# Designing a minibinder against a polyketide cyclase

How do you grip a surface that is both greasy and charged? This site on a polyketide cyclase from Actinomycetes presents a helical stretch rich in flexible, nonpolar methionines, with lysines and arginines close by. A binder has to accommodate both kinds of chemistry.

Target sequence: MLSAERTVTINRPLHEVFAFVADKENDPRWRPGVAEIERVSGEGAGAKYRQVMKGPGGRPIPADFEITNYDPGKRLAFRATAGPVRPEGGFDFVEEGGATRVTFKLDAELKGMKKLMAPMVGKSMRNEVESLDRLKQILETG

Starting minibinder, 79 residues: MEYEYTEEDEELIKDFSEKMVMYKDKADEARRNPGSVDEETKRRLRRARRRLRRMKRRVLKRIIDPEFLELHYALFGPD

In silico complex, binder last:
Amino acid sequence: MLSAERTVTINRPLHEVFAFVADKENDPRWRPGVAEIERVSGEGAGAKYRQVMKGPGGRPIPADFEITNYDPGKRLAFRATAGPVRPEGGFDFVEEGGATRVTFKLDAELKGMKKLMAPMVGKSMRNEVESLDRLKQILETG
Amino acid sequence: MEYEYTEEDEELIKDFSEKMVMYKDKADEARRNPGSVDEETKRRLRRARRRLRRMKRRVLKRIIDPEFLELHYALFGPD
Repeated sequence: MLSAERTVTINRPLHEVFAFVADKENDPRWRPGVAEIERVSGEGAGAKYRQVMKGPGGRPIPADFEITNYDPGKRLAFRATAGPVRPEGGFDFVEEGGATRVTFKLDAELKGMKKLMAPMVGKSMRNEVESLDRLKQILETG
Repeated sequence: MEYEYTEEDEELIKDFSEKMVMYKDKADEARRNPGSVDEETKRRLRRARRRLRRMKRRVLKRIIDPEFLELHYALFGPD
């Protein structure tokens, strides 16, 4: 029901961009809301991660997830397995003349009274996909 | 126990959520450009924050649904 999406072009080769994003323990470097992240089990599709997000006042919010699609150089997808909102999402990668076009998309369904909070949940989801701007910045300078 | 809420309750919660987005958007913009924020804008943001805090308390007085409160606390913190 709720969706957020952002696309950026990163002036780095596809394999470098994919490898960086697929190593989800890099995420605190480019996703400012991540407090902690650790792969708990598995590799590729089925890999499970413990993630803690920063809430108001620095409060920890559980946001564990599982990788649902792992297609090197093409797609990385995931599903939240913990937290008050359980989004699904993914990254799509397309080569553009030596650069990489990355699309980050999130989708979430809210049920019951939570639907009344849709505006704020939507803002959080938009902020999340906008983190791709930081990813571009980091990869292009380093 | 079923959690029944009036149309007035639902409008209050929705209104709070919408106003909070508007406030957060402006606060985020001010944070990204601190040198360009004049004193009048700072005062408006402080007044909006205070008004939203009062609105938040009204929401929390009306809502007892645990799943709603879990999301509310994750987004806005406990009062």

All structures, gains, losses and ties described here are computed rather than measured.

At the start, the binder's helix 1 runs along target Leu116, Pro119, Met120 and Lys123. Helix 3 meets target Met113, Met117 and Met120 and reaches toward Ile61 and Pro84. Each design makes one replacement in the current lead, meaning the best binder so far, and is compared with it.

## Helix 3 and its neighbours

Does Tyr73→Arg reduce binding to the target? No, predicted binding holds about level. Binder Tyr73 only grazes target Pro56, and arginine brushes both Pro56 and Arg59. With so little contact, this position probably contributes little with either side chain. The starting design remains the current lead.

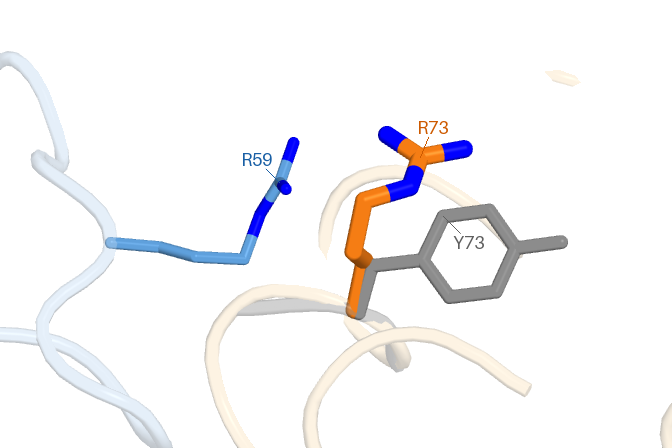
Tyr73→Arg is shown near target Arg59, with the old side chain in gray, the new one in orange and the target in blue. Throughout, dashed lines are the polar contacts of just the one model drawn; the discussion ignores those that don't recur across predictions.

Does Ala74→Ser disrupt the binder's association with the target? No, modelled association is essentially unaffected. Both small side chains rest against target Ile61, which suggests that the added hydroxyl fits but brings no advantage. Alanine stays.

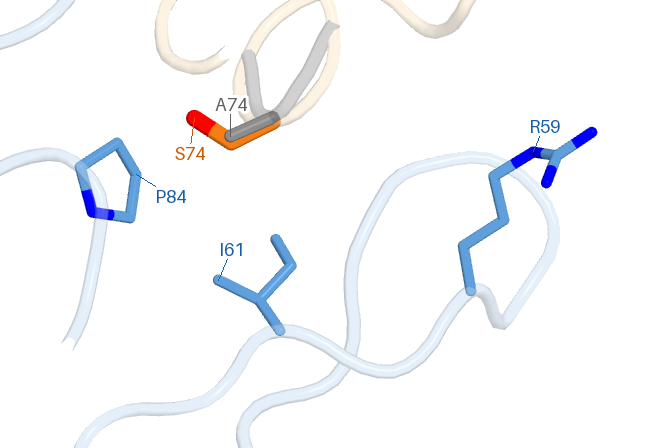
Ala74→Ser is shown with target Arg59, Ile61 and Pro84.

Would you keep the Glu67→Trp variant or drop it? Drop it; predicted binding suffers badly. Binder Glu67 makes only glancing contact with target Lys114, yet with tryptophan the binder has no reliable placement. Losing a negative charge near the lysine or adding a bulky ring could matter, but the slight original contact does not explain so large an effect.

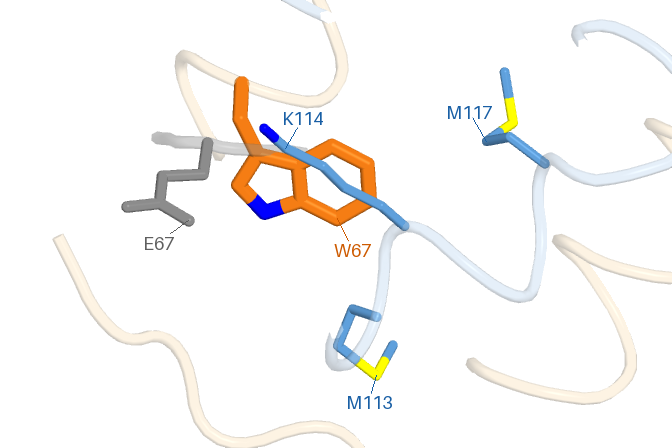
Glu67→Trp appears beside target Met113, Lys114 and Met117.

Does Leu75→Ile reduce binding? No, it is computed to stay about the same. Binder Leu75 lies against target Met117, Met120 and Val121, while isoleucine reaches only Met120. Elsewhere, binder Phe68 gains contact with target Lys114, and binder Leu71 loses target Val85. The interface seems to absorb the change in branching without benefiting, and leucine is retained.

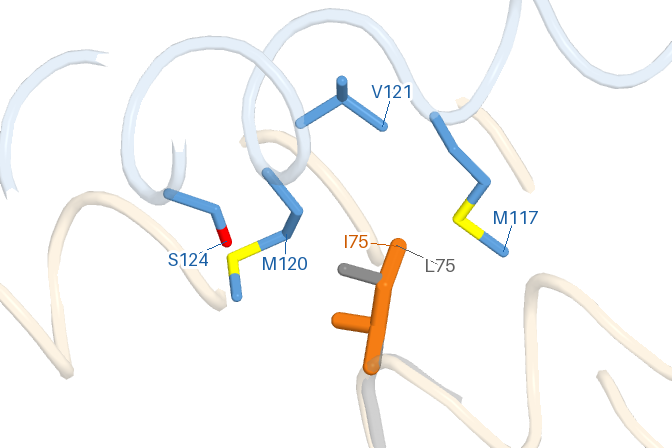
Leu75→Ile is drawn with target Met117, Met120, Val121 and Ser124.

Does Leu71→Tyr disrupt association? No, the prediction is that it promotes it. Binder Leu71 sits among target Pro84, Val85, Lys114, Met117 and Val121. Tyrosine keeps the contacts with Pro84, Lys114 and Met117 and adds a hydrogen bond to the Lys114 backbone. A ring tipped with a hydroxyl plausibly suits a nonpolar patch with a backbone partner within reach.

The surroundings shift too. Binder Glu70 leaves target Pro84 for a salt bridge with target Arg59, which binder Pro78 no longer touches. Binder Ala74 meets target Pro84, and binder Lys14 meets target Leu116. The Tyr71 design becomes the current lead.

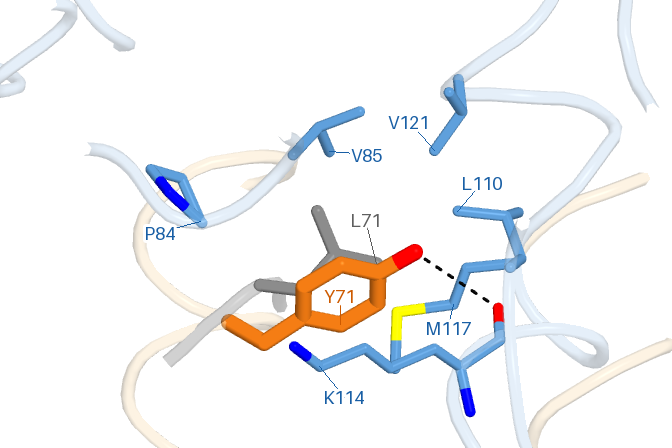
Leu71→Tyr is shown among target Pro84, Val85, Leu110, Lys114, Met117 and Val121.

## Helix 1 and the loop before it

Would you keep Lys24→Arg or drop it? Drop it; computed binding weakens. Both versions of this helix 1 residue contact target Met120 and Lys123, and binder Ala74 even regains target Ile61. The contacts do not account for the decline, though arginine's broad, flat tip may fit less well than lysine's.

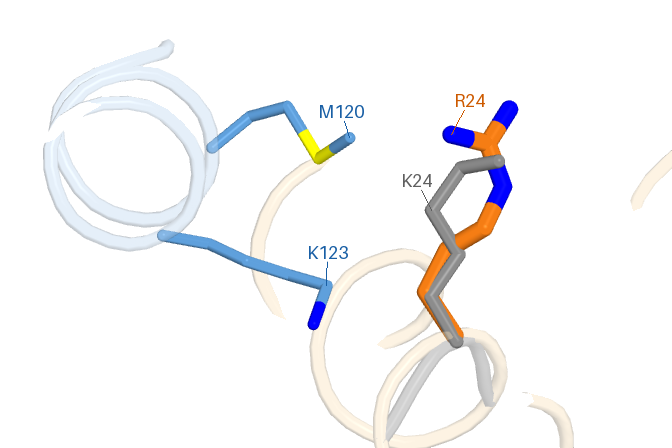
Lys24→Arg appears next to target Met120 and Lys123.

Does Tyr5→Arg reduce binding to the target? Yes, predicted binding falls sharply. Tyr5, in the binder's opening loop, leans on target Met113, whereas the arginine variant yields no dependable complex. Aromatic rings pair well with methionine's sulfur and nonpolar carbons, and a flexible, charged chain is probably a poor substitute.

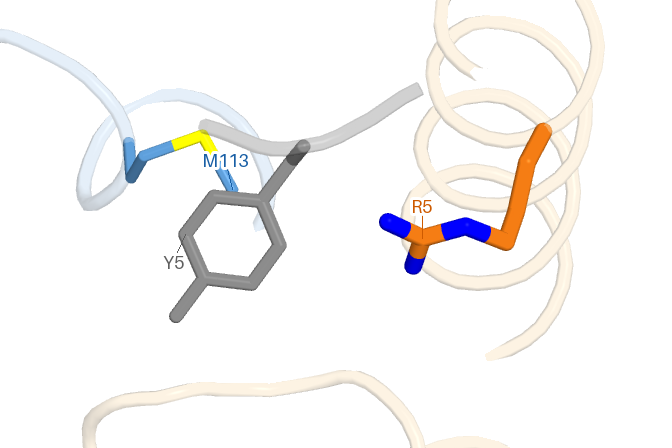
Tyr5→Arg is shown by target Met113, with the variant laid onto the earlier design's pose.

Does Lys24→Asp disrupt association? Yes, modelled association is severely disrupted. Binder Lys24 lies along target Met120 and Lys123, but with aspartate the binder's position becomes uncertain. An acid beside a target lysine looks attractive, yet aspartate lacks the long hydrocarbon stem that likely provides the packing here.

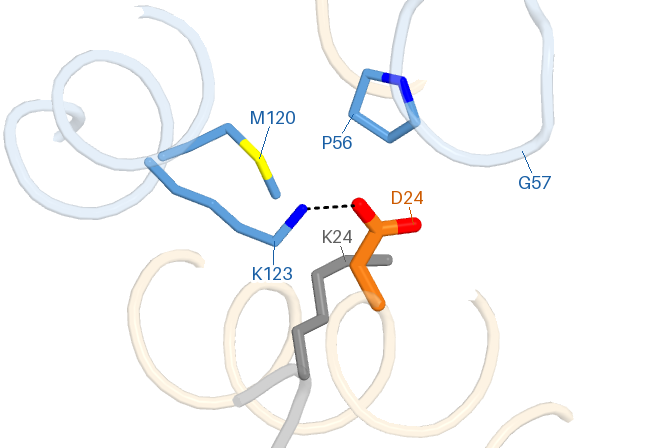
Lys24→Asp is drawn with target Pro56, Gly57, Met120 and Lys123.

Would you keep or drop Val21→Glu? Drop it; expected binding is far poorer. Binder Val21 nestles against target Pro119, Met120 and Lys123, and no convincing arrangement emerges with glutamate. Drawing a charge out of water into this largely nonpolar spot probably costs more than the nearby lysine can repay.

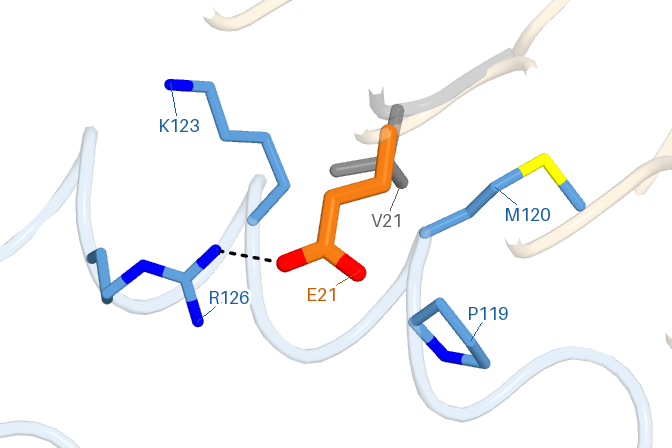
Val21→Glu is shown with target Pro119, Met120, Lys123 and Arg126.

Does Lys24→Tyr reduce binding? Yes, the computed loss is large. Where lysine contacts target Met120 and Lys123, tyrosine gives no trustworthy interface to inspect. Taken with the arginine and aspartate results, this suggests that the position favors a long, slender, flexible chain, and that neither positive charge nor nonpolar surface is enough alone. Lys24 stays.

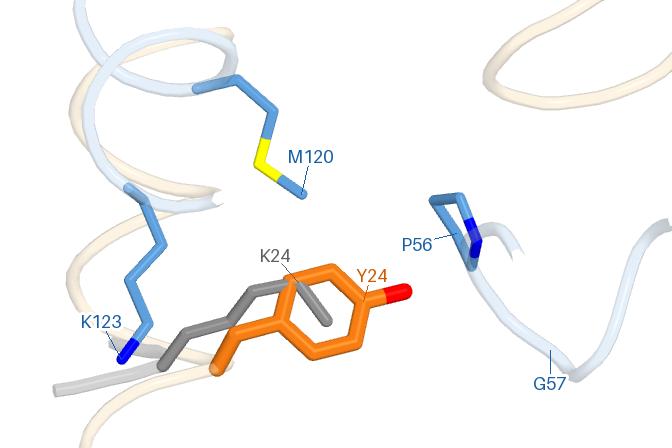
Lys24→Tyr appears with target Pro56, Gly57, Met120 and Lys123.

## Along the target's methionines and Lys123

Does Tyr71→Asn disrupt the binder's association with the target? Yes, it is predicted to do so drastically. Binder Tyr71 touches target Pro84, Lys114 and Met117 and hydrogen-bonds to the Lys114 backbone, while the asparagine variant cannot be placed with confidence. Asparagine can form hydrogen bonds, but it presumably lacks both tyrosine's reach and the nonpolar bulk that tyrosine and leucine share.

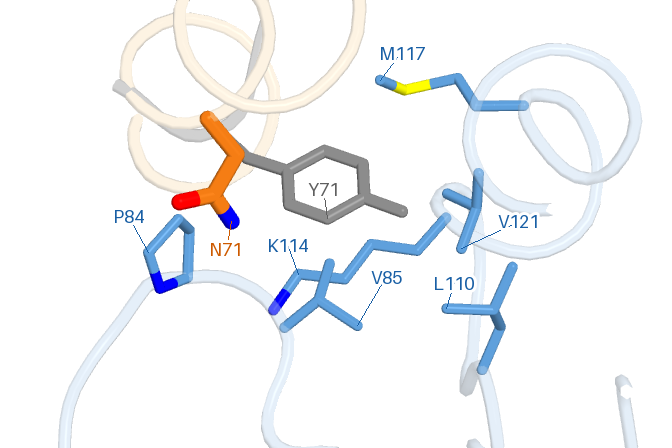
Tyr71→Asn is drawn among target Pro84, Val85, Leu110, Lys114, Met117 and Val121.

Would you keep the Leu75→Val variant or drop it? Drop it; modelled binding suffers. Of leucine's target partners, Met117, Met120 and Val121, valine retains only Met120. Binder Ser17 also loses contact with target Met117, and binder Tyr71 loses its hydrogen bond. Isoleucine gives up the same direct contacts without penalty in the starting design, so valine's smaller size or these secondary losses may explain the difference.

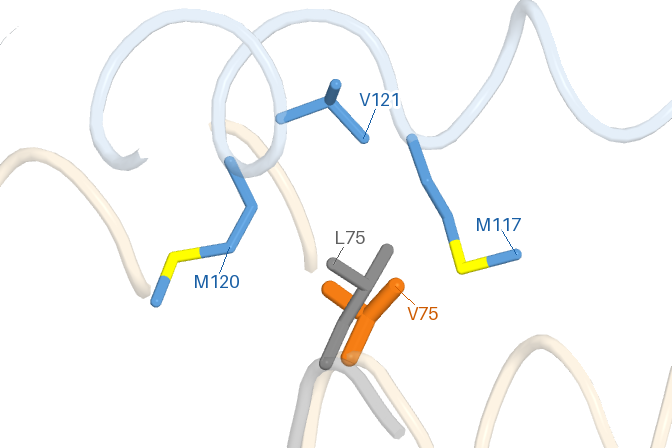
Leu75→Val is shown beside target Met117, Met120 and Val121.

Does Asp25→Gln reduce binding? Yes, it greatly reduces predicted binding. Asp25, on the binder's helix 1, forms a salt bridge with target Lys123, which neutral glutamine merely skims. The charge pairing appears important even though binder Asp28 offers the same lysine another acid.

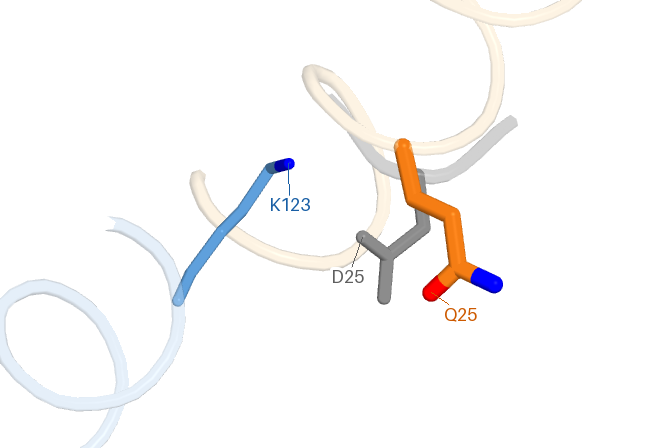
Asp25→Gln appears with target Lys123.

Does Tyr5→Ile disrupt association? Yes, computed association is much weaker. Tyrosine's contact with target Met113 gives way to a complex too uncertain to interpret. Since both nonpolar isoleucine and charged arginine fare poorly, this loop position probably depends on the reach or flat face of the ring.

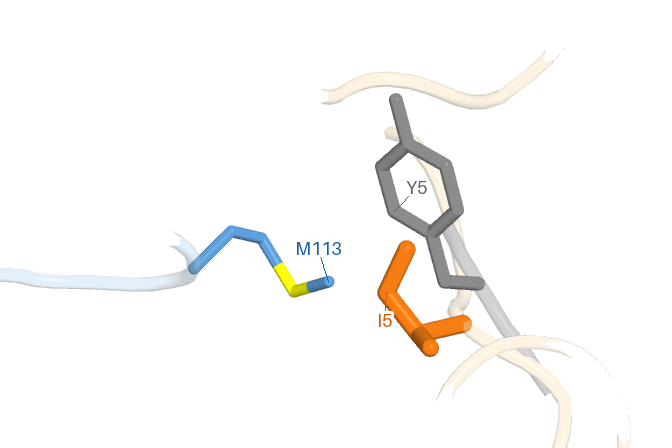
Tyr5→Ile is drawn next to target Met113.

Would you keep Phe68→His or drop it? Drop it; binding is expected to suffer heavily. Phe68, on the binder's helix 3, spans target Met113 and Met117, whereas histidine touches only Met113. Binder Lys14 also loses target Leu116. New contacts from binder Ile13 to target Met117 and from binder Asp25 to target Lys123 do not compensate. The smaller, more polar ring seems a poor cover for the paired methionines.

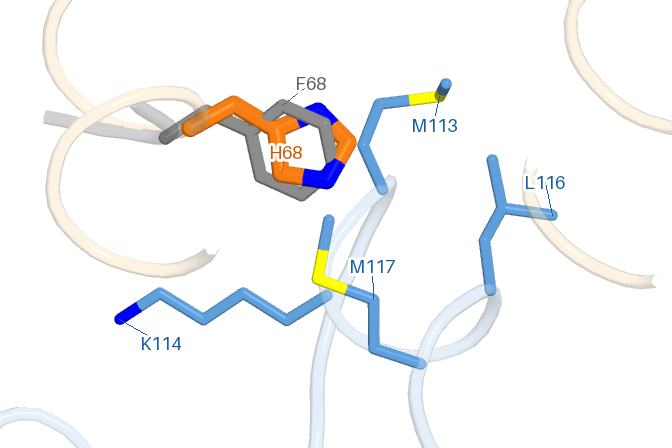
Phe68→His is shown with target Met113, Lys114, Leu116 and Met117.

## Helix 1 around target Leu116 and Met117

Does Ser17→Trp reduce binding to the target? Yes, predicted binding drops steeply. In the current lead, binder Ser17 sits against target Met117 and hydrogen-bonds to the backbone of target Met120. With tryptophan, no well-defined binding mode emerges. The chains approach closely here, and the large ring probably has no room.

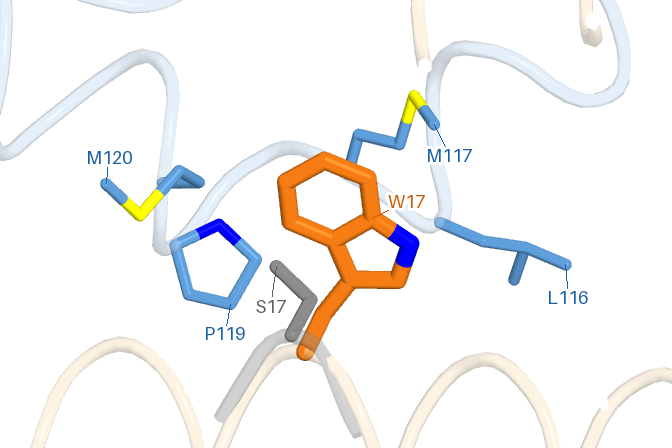
Ser17→Trp appears among target Leu116, Met117, Pro119 and Met120.

Does Glu10→Lys disrupt association? No, modelled association is promoted. Glutamate and lysine both contact target Met113 and Leu116, and with lysine present, binder Ile13 gains contact with target Met117. Lysine's longer hydrocarbon stem may suit these nonpolar neighbours, although no new salt bridge appears and the contacts leave the cause open. This design, carrying Lys10 and Tyr71, becomes the current lead.

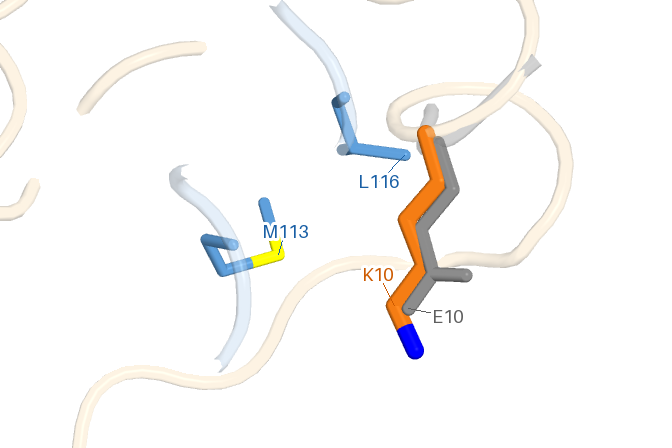
Glu10→Lys is drawn beside target Met113 and Leu116.

Would you keep the Lys14→Arg variant or drop it? Either way; predicted binding hardly shifts. Both side chains rest on target Leu116, probably through their stems, leaving the charged tips toward water. The current lead retains Lys14.

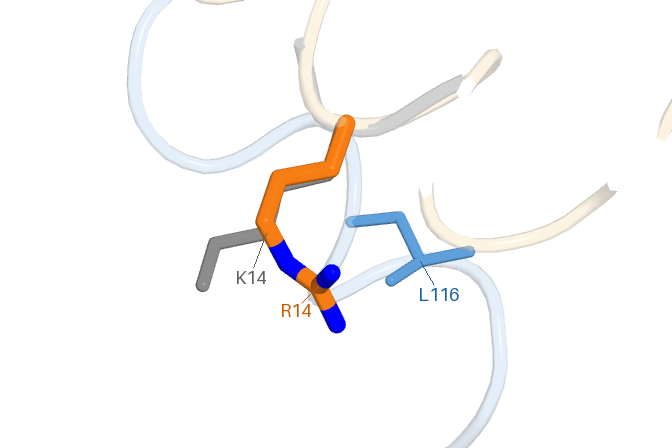
Lys14→Arg is shown next to target Leu116.

Does Ser17→Asp reduce binding? Yes, computed binding is far weaker. Aspartate preserves serine's contact with target Met117 and the hydrogen bond to the Met120 backbone, and it also presses against target Pro119 and Met120. However, binder Ile13 loses target Met117, binder Glu18 loses target Pro119, and binder Tyr71 loses its hydrogen bond. A larger, charged group in this tight space may be costly to bury and may unsettle the surrounding fit.

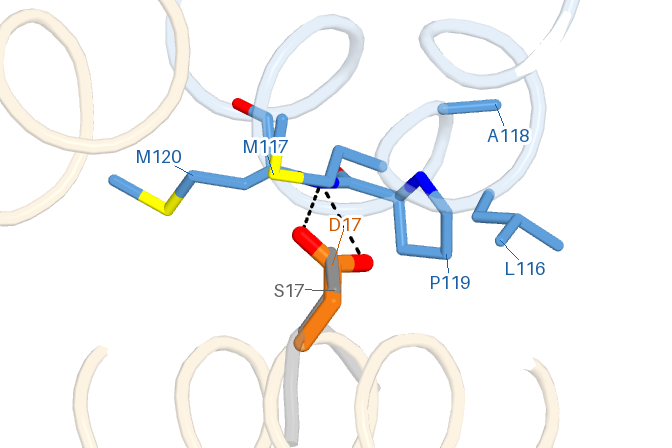
Ser17→Asp appears with target Leu116, Met117, Ala118, Pro119 and Met120.

## The whole interface

The best design overall carries Leu71→Tyr and Glu10→Lys. It is predicted to bind far better than the starting design, and its interface is modelled with confidence.

Final sequence: MEYEYTEEDKELIKDFSEKMVMYKDKADEARRNPGSVDEETKRRLRRARRRLRRMKRRVLKRIIDPEFLEYHYALFGPD

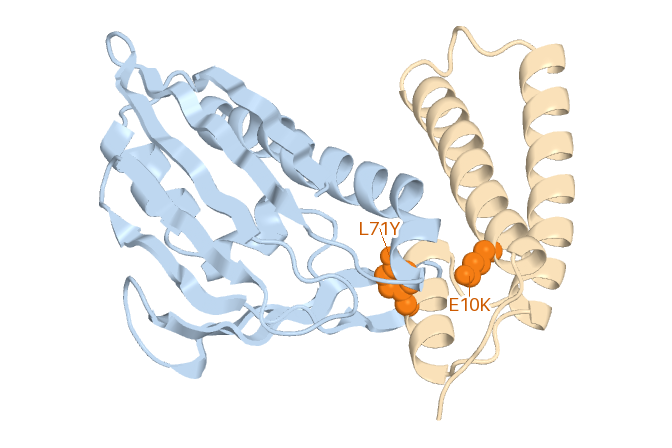
The final complex is shown with the target in pale blue, the binder in pale orange and the replaced side chains, Lys10 and Tyr71, as orange spheres.

The predictions favor a binder that covers the target's methionines with aromatic and other nonpolar side chains. Binder Tyr5 and Phe68 supply rings for target Met113, with Phe68 also reaching Met117. Binder Tyr71 combines packing with a hydrogen bond to the target's Lys114 backbone. Binder position 75 suits a leucine-sized chain against target Met120, and position 10 does better with lysine than with glutamate.

Along the rest of helix 1, the predictions favor a small, neutral serine at 17, a compact, nonpolar valine at 21 and a slender lysine at 24. An acid at 25 pairs with target Lys123, as does binder Asp28. Binder positions 14, 73 and 74 each tolerate the one alternative tried.

The changes to avoid, by these predictions, are bulk or negative charge at binder position 17, an acid at 21, loss of the acid at 25, tryptophan at 67, a smaller chain at 75, and swapping the rings at 5, 68 or 71 for smaller or more polar groups. Even a conservative replacement needs care at 24, where arginine keeps lysine's charge and contacts yet is modelled to bind less well.